# Tuning a nanobody against a copper chaperone

The target is a copper chaperone from Bacteroidota, or possibly one domain of it.

Target sequence: MKSILILAALFATATATQAQIKNAETATVKVNGNCGMCETTIEKAGSKAKISKTDWNSETGMAVITFDAKKTSLDEVLKRIALSGYDNVNYTAPTAVYDKLHGCCKYDRVKSETAKPVDAPL

Starting nanobody, numbered sequentially rather than by an antibody scheme: EVQLQESGGGLVQAGGSLRLSCAASGSTIRNYFMGWYRQAPGKQREVVAVIFTDGDTFYVDSVKGRFTISRDNAKNTVYLQMNSLKPEDTAVYYCNVELIRPPLYQEWGKGTLVTVSS

All structures here are modeled, and the effects on binding are estimates that no experiment has tested.

## The binder's CDR loops

What happens when F52L replaces an aromatic ring in the binder's CDR2 with leucine? The substitution is predicted to improve binding. Leucine rests against the target's L83 and P94, just as phenylalanine does, but the pose shifts. The binder's F58 now reaches target A96, and its Y105 reaches target P117. A smaller hydrophobic side chain may let the surrounding surfaces settle together more comfortably. F52L is carried forward.

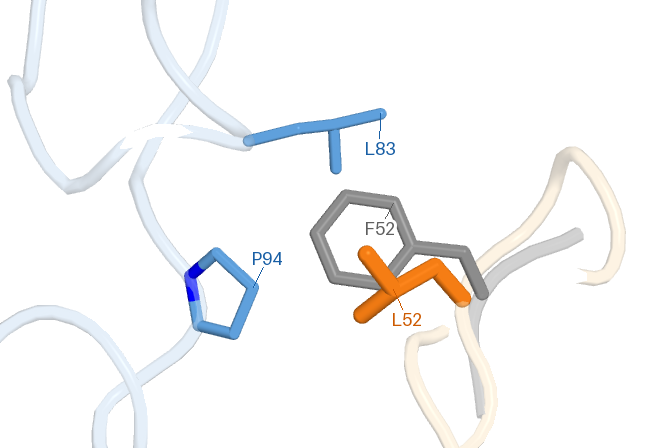
F52L beside target L83 and P94, with the old binder laid onto the new pose, the old side chain in gray, the new one in orange and target residues in blue. Throughout, dashed lines are the polar contacts of just the one model drawn; the text counts only contacts that most of the models share.

How does the design respond to R101A, which trims a CDR3 arginine to a methyl group? This variant is expected to be a weaker binder than the best design so far. The arginine forms a salt bridge with the target's D75, and it both hydrogen-bonds to target Y91 and lies against it. Alanine has neither the charge nor the reach to do this, and the variant cannot be placed reliably on the target.

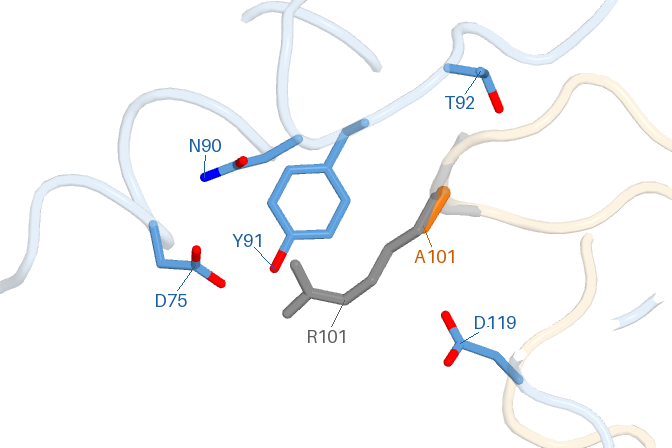
R101A with target D75, N90, Y91 and T92.

What does F33K do by putting a lysine into CDR1? It is predicted to be severely damaging. The binder's F33 covers target L83 and P94, the same nonpolar patch that its L52 touches. The lysine variant has no dependable pose to inspect, but a likely explanation is that a flexible, charged side chain is a poor substitute for a flat ring on this surface.

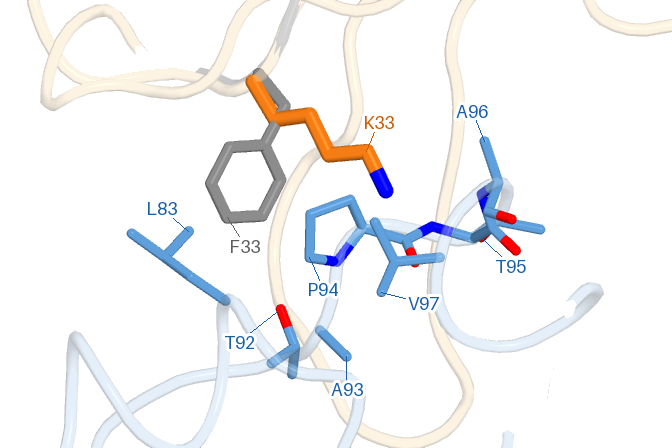
F33K laid onto the earlier design's pose, near target L83 and T92 through V97.

How does a larger ring, F58W, fare at the edge of CDR2? It is predicted to weaken binding. Phenylalanine touches both A96 and K100 in a helical part of the target, whereas tryptophan keeps only the contact with K100. The bulkier ring apparently cannot sit in the same way, so extra hydrophobic surface does not become extra contact.

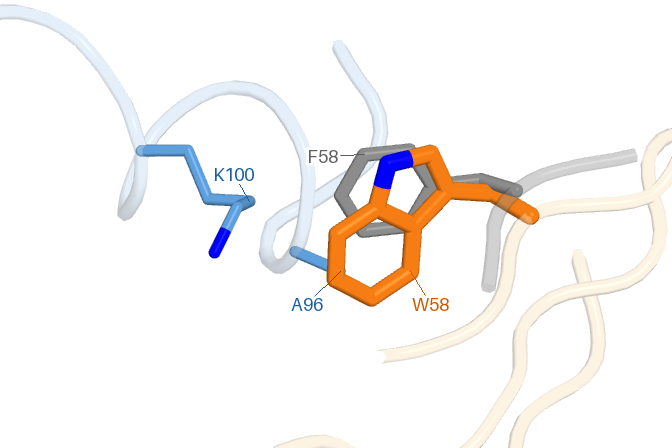
F58W next to target A96 and K100.

What follows when L104P adds another proline to CDR3? Binding is predicted to be greatly impaired. The binder's L104 lies against target T92, R109 and V110, and with proline there the model finds no convincing arrangement of the complex. Proline shortens the side chain, removes the backbone NH and makes a run of three prolines in the loop. Lost packing, a distorted loop or both could be responsible.

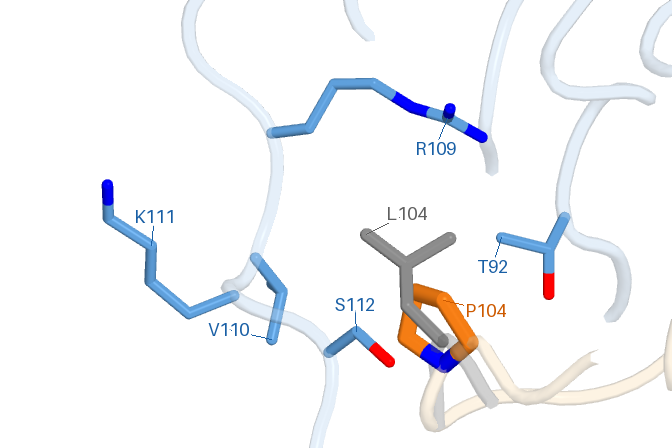
L104P with target T92 and R109 through S112.

Can a small polar residue stand in for the CDR3 arginine, as in R101S? The substitution is predicted to be harmful. Serine only grazes target N90, Y91 and T92, giving up the salt bridge to D75 and the hydrogen bond to Y91. The pose also shifts, so that binder L104 leaves target T92 and binder Y105 leaves target P117. This suggests that the arginine helps position the rest of its loop.

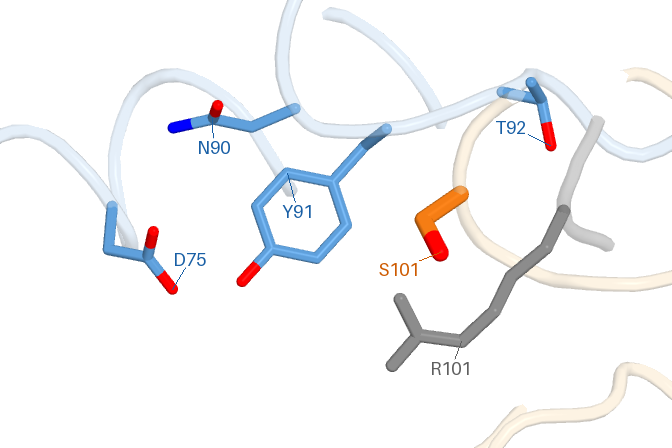
R101S alongside target D75, N90, Y91 and T92.

What difference does one extra carbon make in CDR2, with V50I? It is predicted to impair binding. Valine only brushes the target's A96, and isoleucine makes fuller contact with it. However, binder L52 loses its contact with target P94, and binder F58 loses its own with target A96. The added bulk seems to gain a local contact at its neighbors' expense, and valine stays.

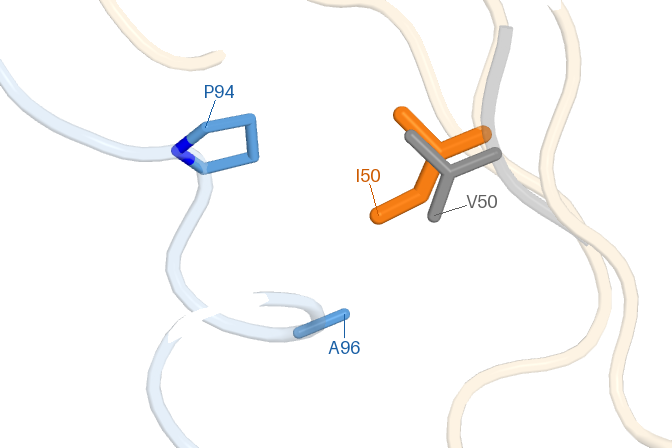
V50I near target P94 and A96.

## Around the target's N90 to T95 stretch

How does CDR3 take to P102V, which exchanges a proline for a residue of similar size? The variant is expected to be a much weaker binder. The binder's P102 nestles against target N90, Y91 and T92, while the valine version yields no trustworthy pose. Since both residues are nonpolar, the difference probably lies in the shape of the proline ring or in its restraint on the backbone.

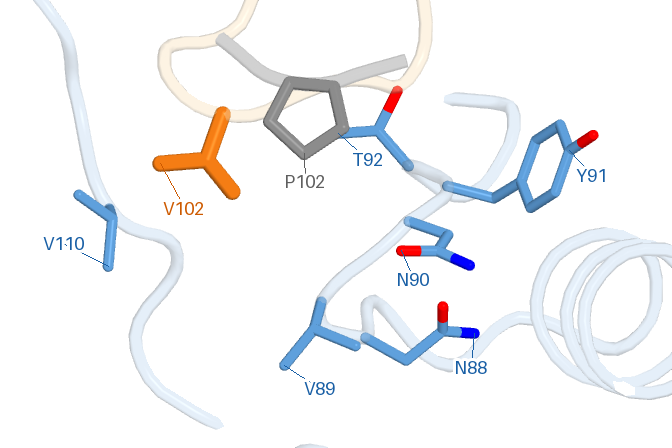
P102V laid onto the earlier design's pose, with target N88 through T92 and V110.

What if E98Y turns a CDR3 glutamate into an aromatic residue? This is predicted to be highly damaging. The glutamate sits against the target's T95 and hydrogen-bonds to both its side chain and its backbone. A carboxylate suits that job because it can accept hydrogen bonds through either oxygen. Tyrosine, with a single hydroxyl on a bulky ring, presumably cannot copy the arrangement, and its placement on the target is uncertain.

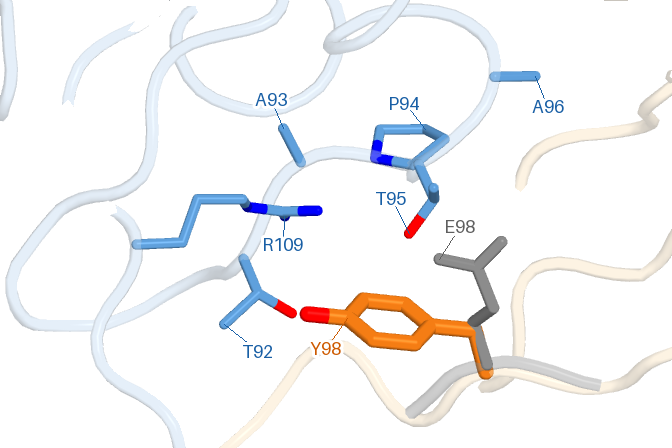
E98Y laid onto the earlier design's pose, with target T92 through A96 and R109.

What comes of adding a hydroxyl to the CDR1 ring with F33Y? The substitution is predicted to be advantageous. Tyrosine keeps the contacts with target L83 and P94, adds one with A93 and hydrogen-bonds to the backbone of T92. Elsewhere, binder R101 gains a hydrogen bond to the backbone of target N90.

The benefit plausibly comes from keeping the ring on its nonpolar patch while giving the new polar tip a partner. The best design so far now carries F33Y/F52L.

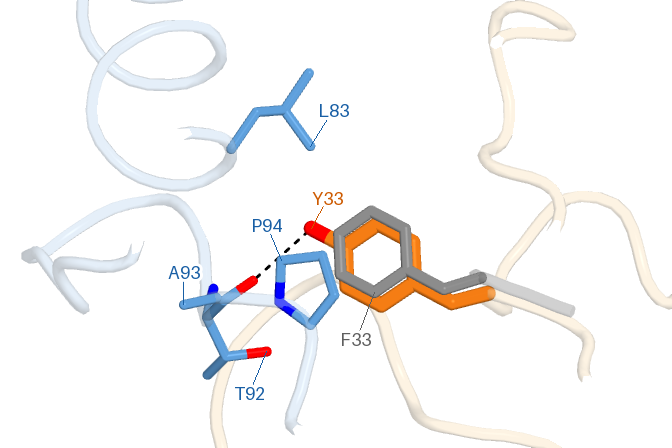
F33Y with target L83, T92, A93 and P94.

## The CDR3 tip and the CDR1 contact

How does L104T, a smaller and more polar residue in CDR3, compare with this design? It is predicted to weaken binding. Threonine still touches target T92 and R109, though no longer K111, and it adds hydrogen bonds to the backbone of target V110 and S112. Binder P103 also gains contact with target V110 and K111, and binder Y105 with target K116.

Against these gains, binder R101 loses its salt bridge to target D75 and its hydrogen bond to target Y91. Those interactions may be worth more than all the new ones, a reading consistent with the earlier arginine trials.

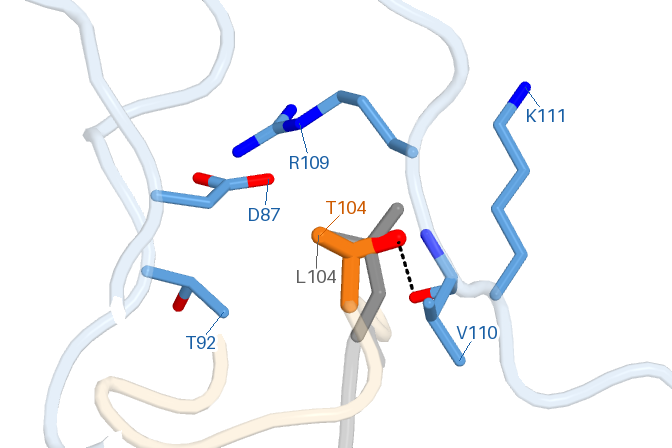
L104T among target T92, R109, V110 and K111.

Can glutamine take over from the new CDR1 tyrosine, as in Y33Q? It is predicted to be very harmful. Tyrosine lies across target L83, A93 and P94 while bonding to the T92 backbone, and the glutamine variant has no reliable modeled position. Glutamine can form hydrogen bonds, but it lacks a broad nonpolar face. Taken with the lysine result, this suggests that the ring is the main requirement and the hydroxyl a bonus.

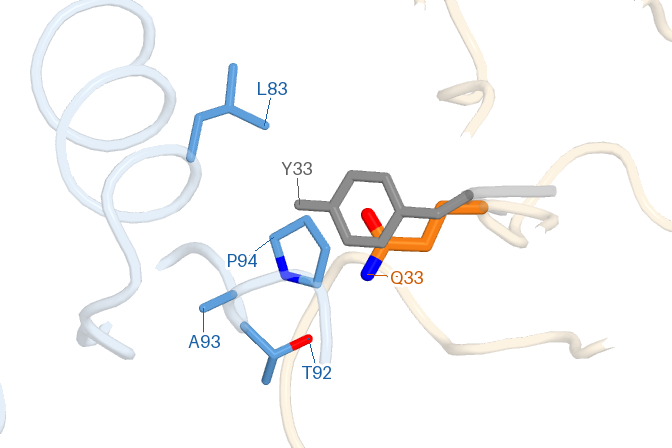
Y33Q beside target L83, T92, A93 and P94.

Does R101S behave differently now that the binder carries Y33? Once again, the variant is expected to be a weaker binder. Serine retains a hydrogen bond to the backbone of target N90, and in the shifted pose binder I100 comes against target Y91. The arginine's salt bridge to target D75 and its interactions with Y91 are gone, however, and what remains apparently does not compensate.

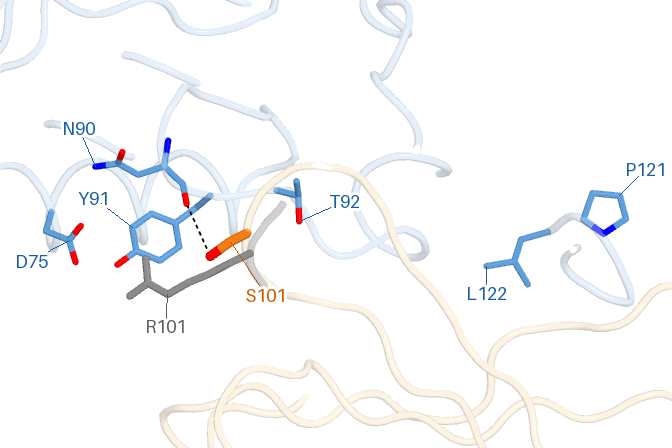
R101S with target D75, N90, Y91, T92, P121 and L122.

What happens farther along CDR3, where Y105M replaces a tyrosine with methionine? The substitution is predicted to be tolerated, with binding about unchanged. Tyrosine touches the target's P117, while methionine finds no lasting partner. Binder Q106 gains a hydrogen bond to target T95, and binder R101 loses the one to the backbone of target N90. Either these changes offset each other or the P117 contact may simply matter little. The best design so far keeps Y105.

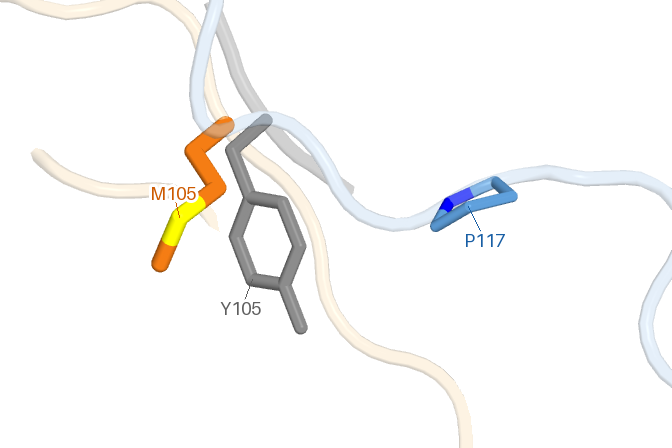
Y105M next to target P117.

## The target's L83 patch and D75 site

Does side-chain shape matter in CDR2, where L52I swaps leucine for its isomer? The substitution is predicted to strengthen binding. Isoleucine touches the same target residues, L83 and P94. Elsewhere, binder I100 gains contact with target Y91, while binder R101 gives up its hydrogen bond to the backbone of target N90.

These contacts do not clearly explain the gain, though branching closer to the backbone may fit the patch more snugly. I52 joins Y33 in the best design so far.

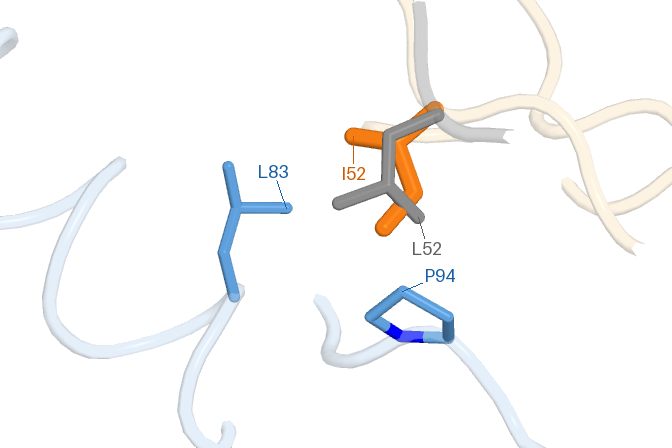
L52I against target L83 and P94.

What does R101P do by placing a proline just ahead of the two already in CDR3? It is predicted to impair binding severely. Proline makes only glancing contact with target N90 and T92, and the arginine's interactions with target D75 and Y91 disappear. Binder L104 leaves target T92 and forms a backbone hydrogen bond with target V110, while binder P102 and Y105 pick up target V89 and A115, respectively. Like alanine and serine, proline removes the charge and reach, and it may also strain the loop. The arginine stays.

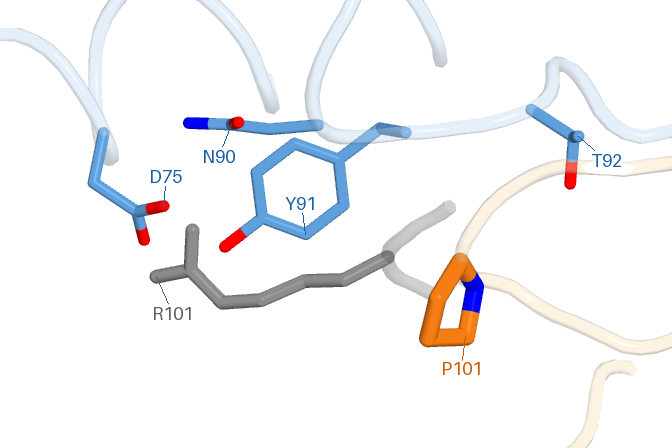
R101P near target D75, N90, Y91 and T92.

## The whole interface

The best design overall carries F33Y/F52I relative to the starting nanobody, and it is expected to be a much stronger binder.

Final sequence: EVQLQESGGGLVQAGGSLRLSCAASGSTIRNYYMGWYRQAPGKQREVVAVIITDGDTFYVDSVKGRFTISRDNAKNTVYLQMNSLKPEDTAVYYCNVELIRPPLYQEWGKGTLVTVSS

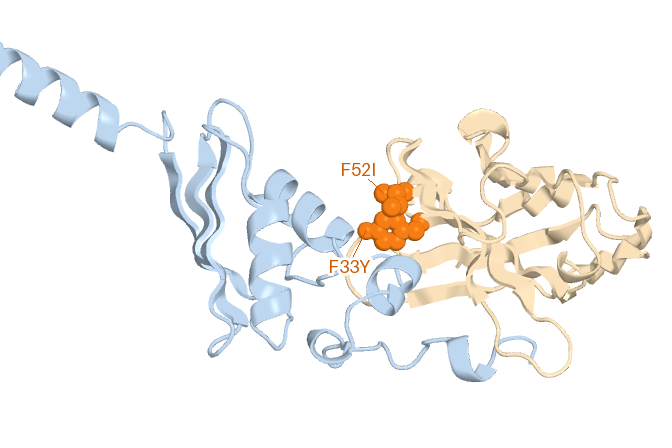
The final complex, with the target in pale blue, the binder in pale orange and the side chains changed by F33Y/F52I as orange spheres.

The predictions favor a binder that covers the target's nonpolar L83 and P94 patch with an aromatic ring at position 33 and a branched aliphatic side chain at position 52. Of the residues tried, tyrosine does best at 33, where it also reaches the backbone of target T92, and isoleucine does best at 52. Near target A96 and K100, the binder's V50 and F58 are preferred to the larger replacements tested.

In CDR3, the models favor glutamate at 98 for hydrogen bonds to target T95, and arginine at 101 for target D75 and Y91. They also favor proline at 102 against target N90 through T92, and leucine at 104 against target T92, R109 and K111. The backbone of binder L99 and I100 hydrogen-bonds to target T92, although no trial tests those positions. Binder position 105 appears more forgiving, on the evidence of one substitution.

The predictions argue against flexible polar or charged residues at binder position 33, new prolines at 101 or 104, and added bulk at 50, 58 or 98. They also discourage collecting new contacts at the cost of the arginine's hold on target D75 and Y91.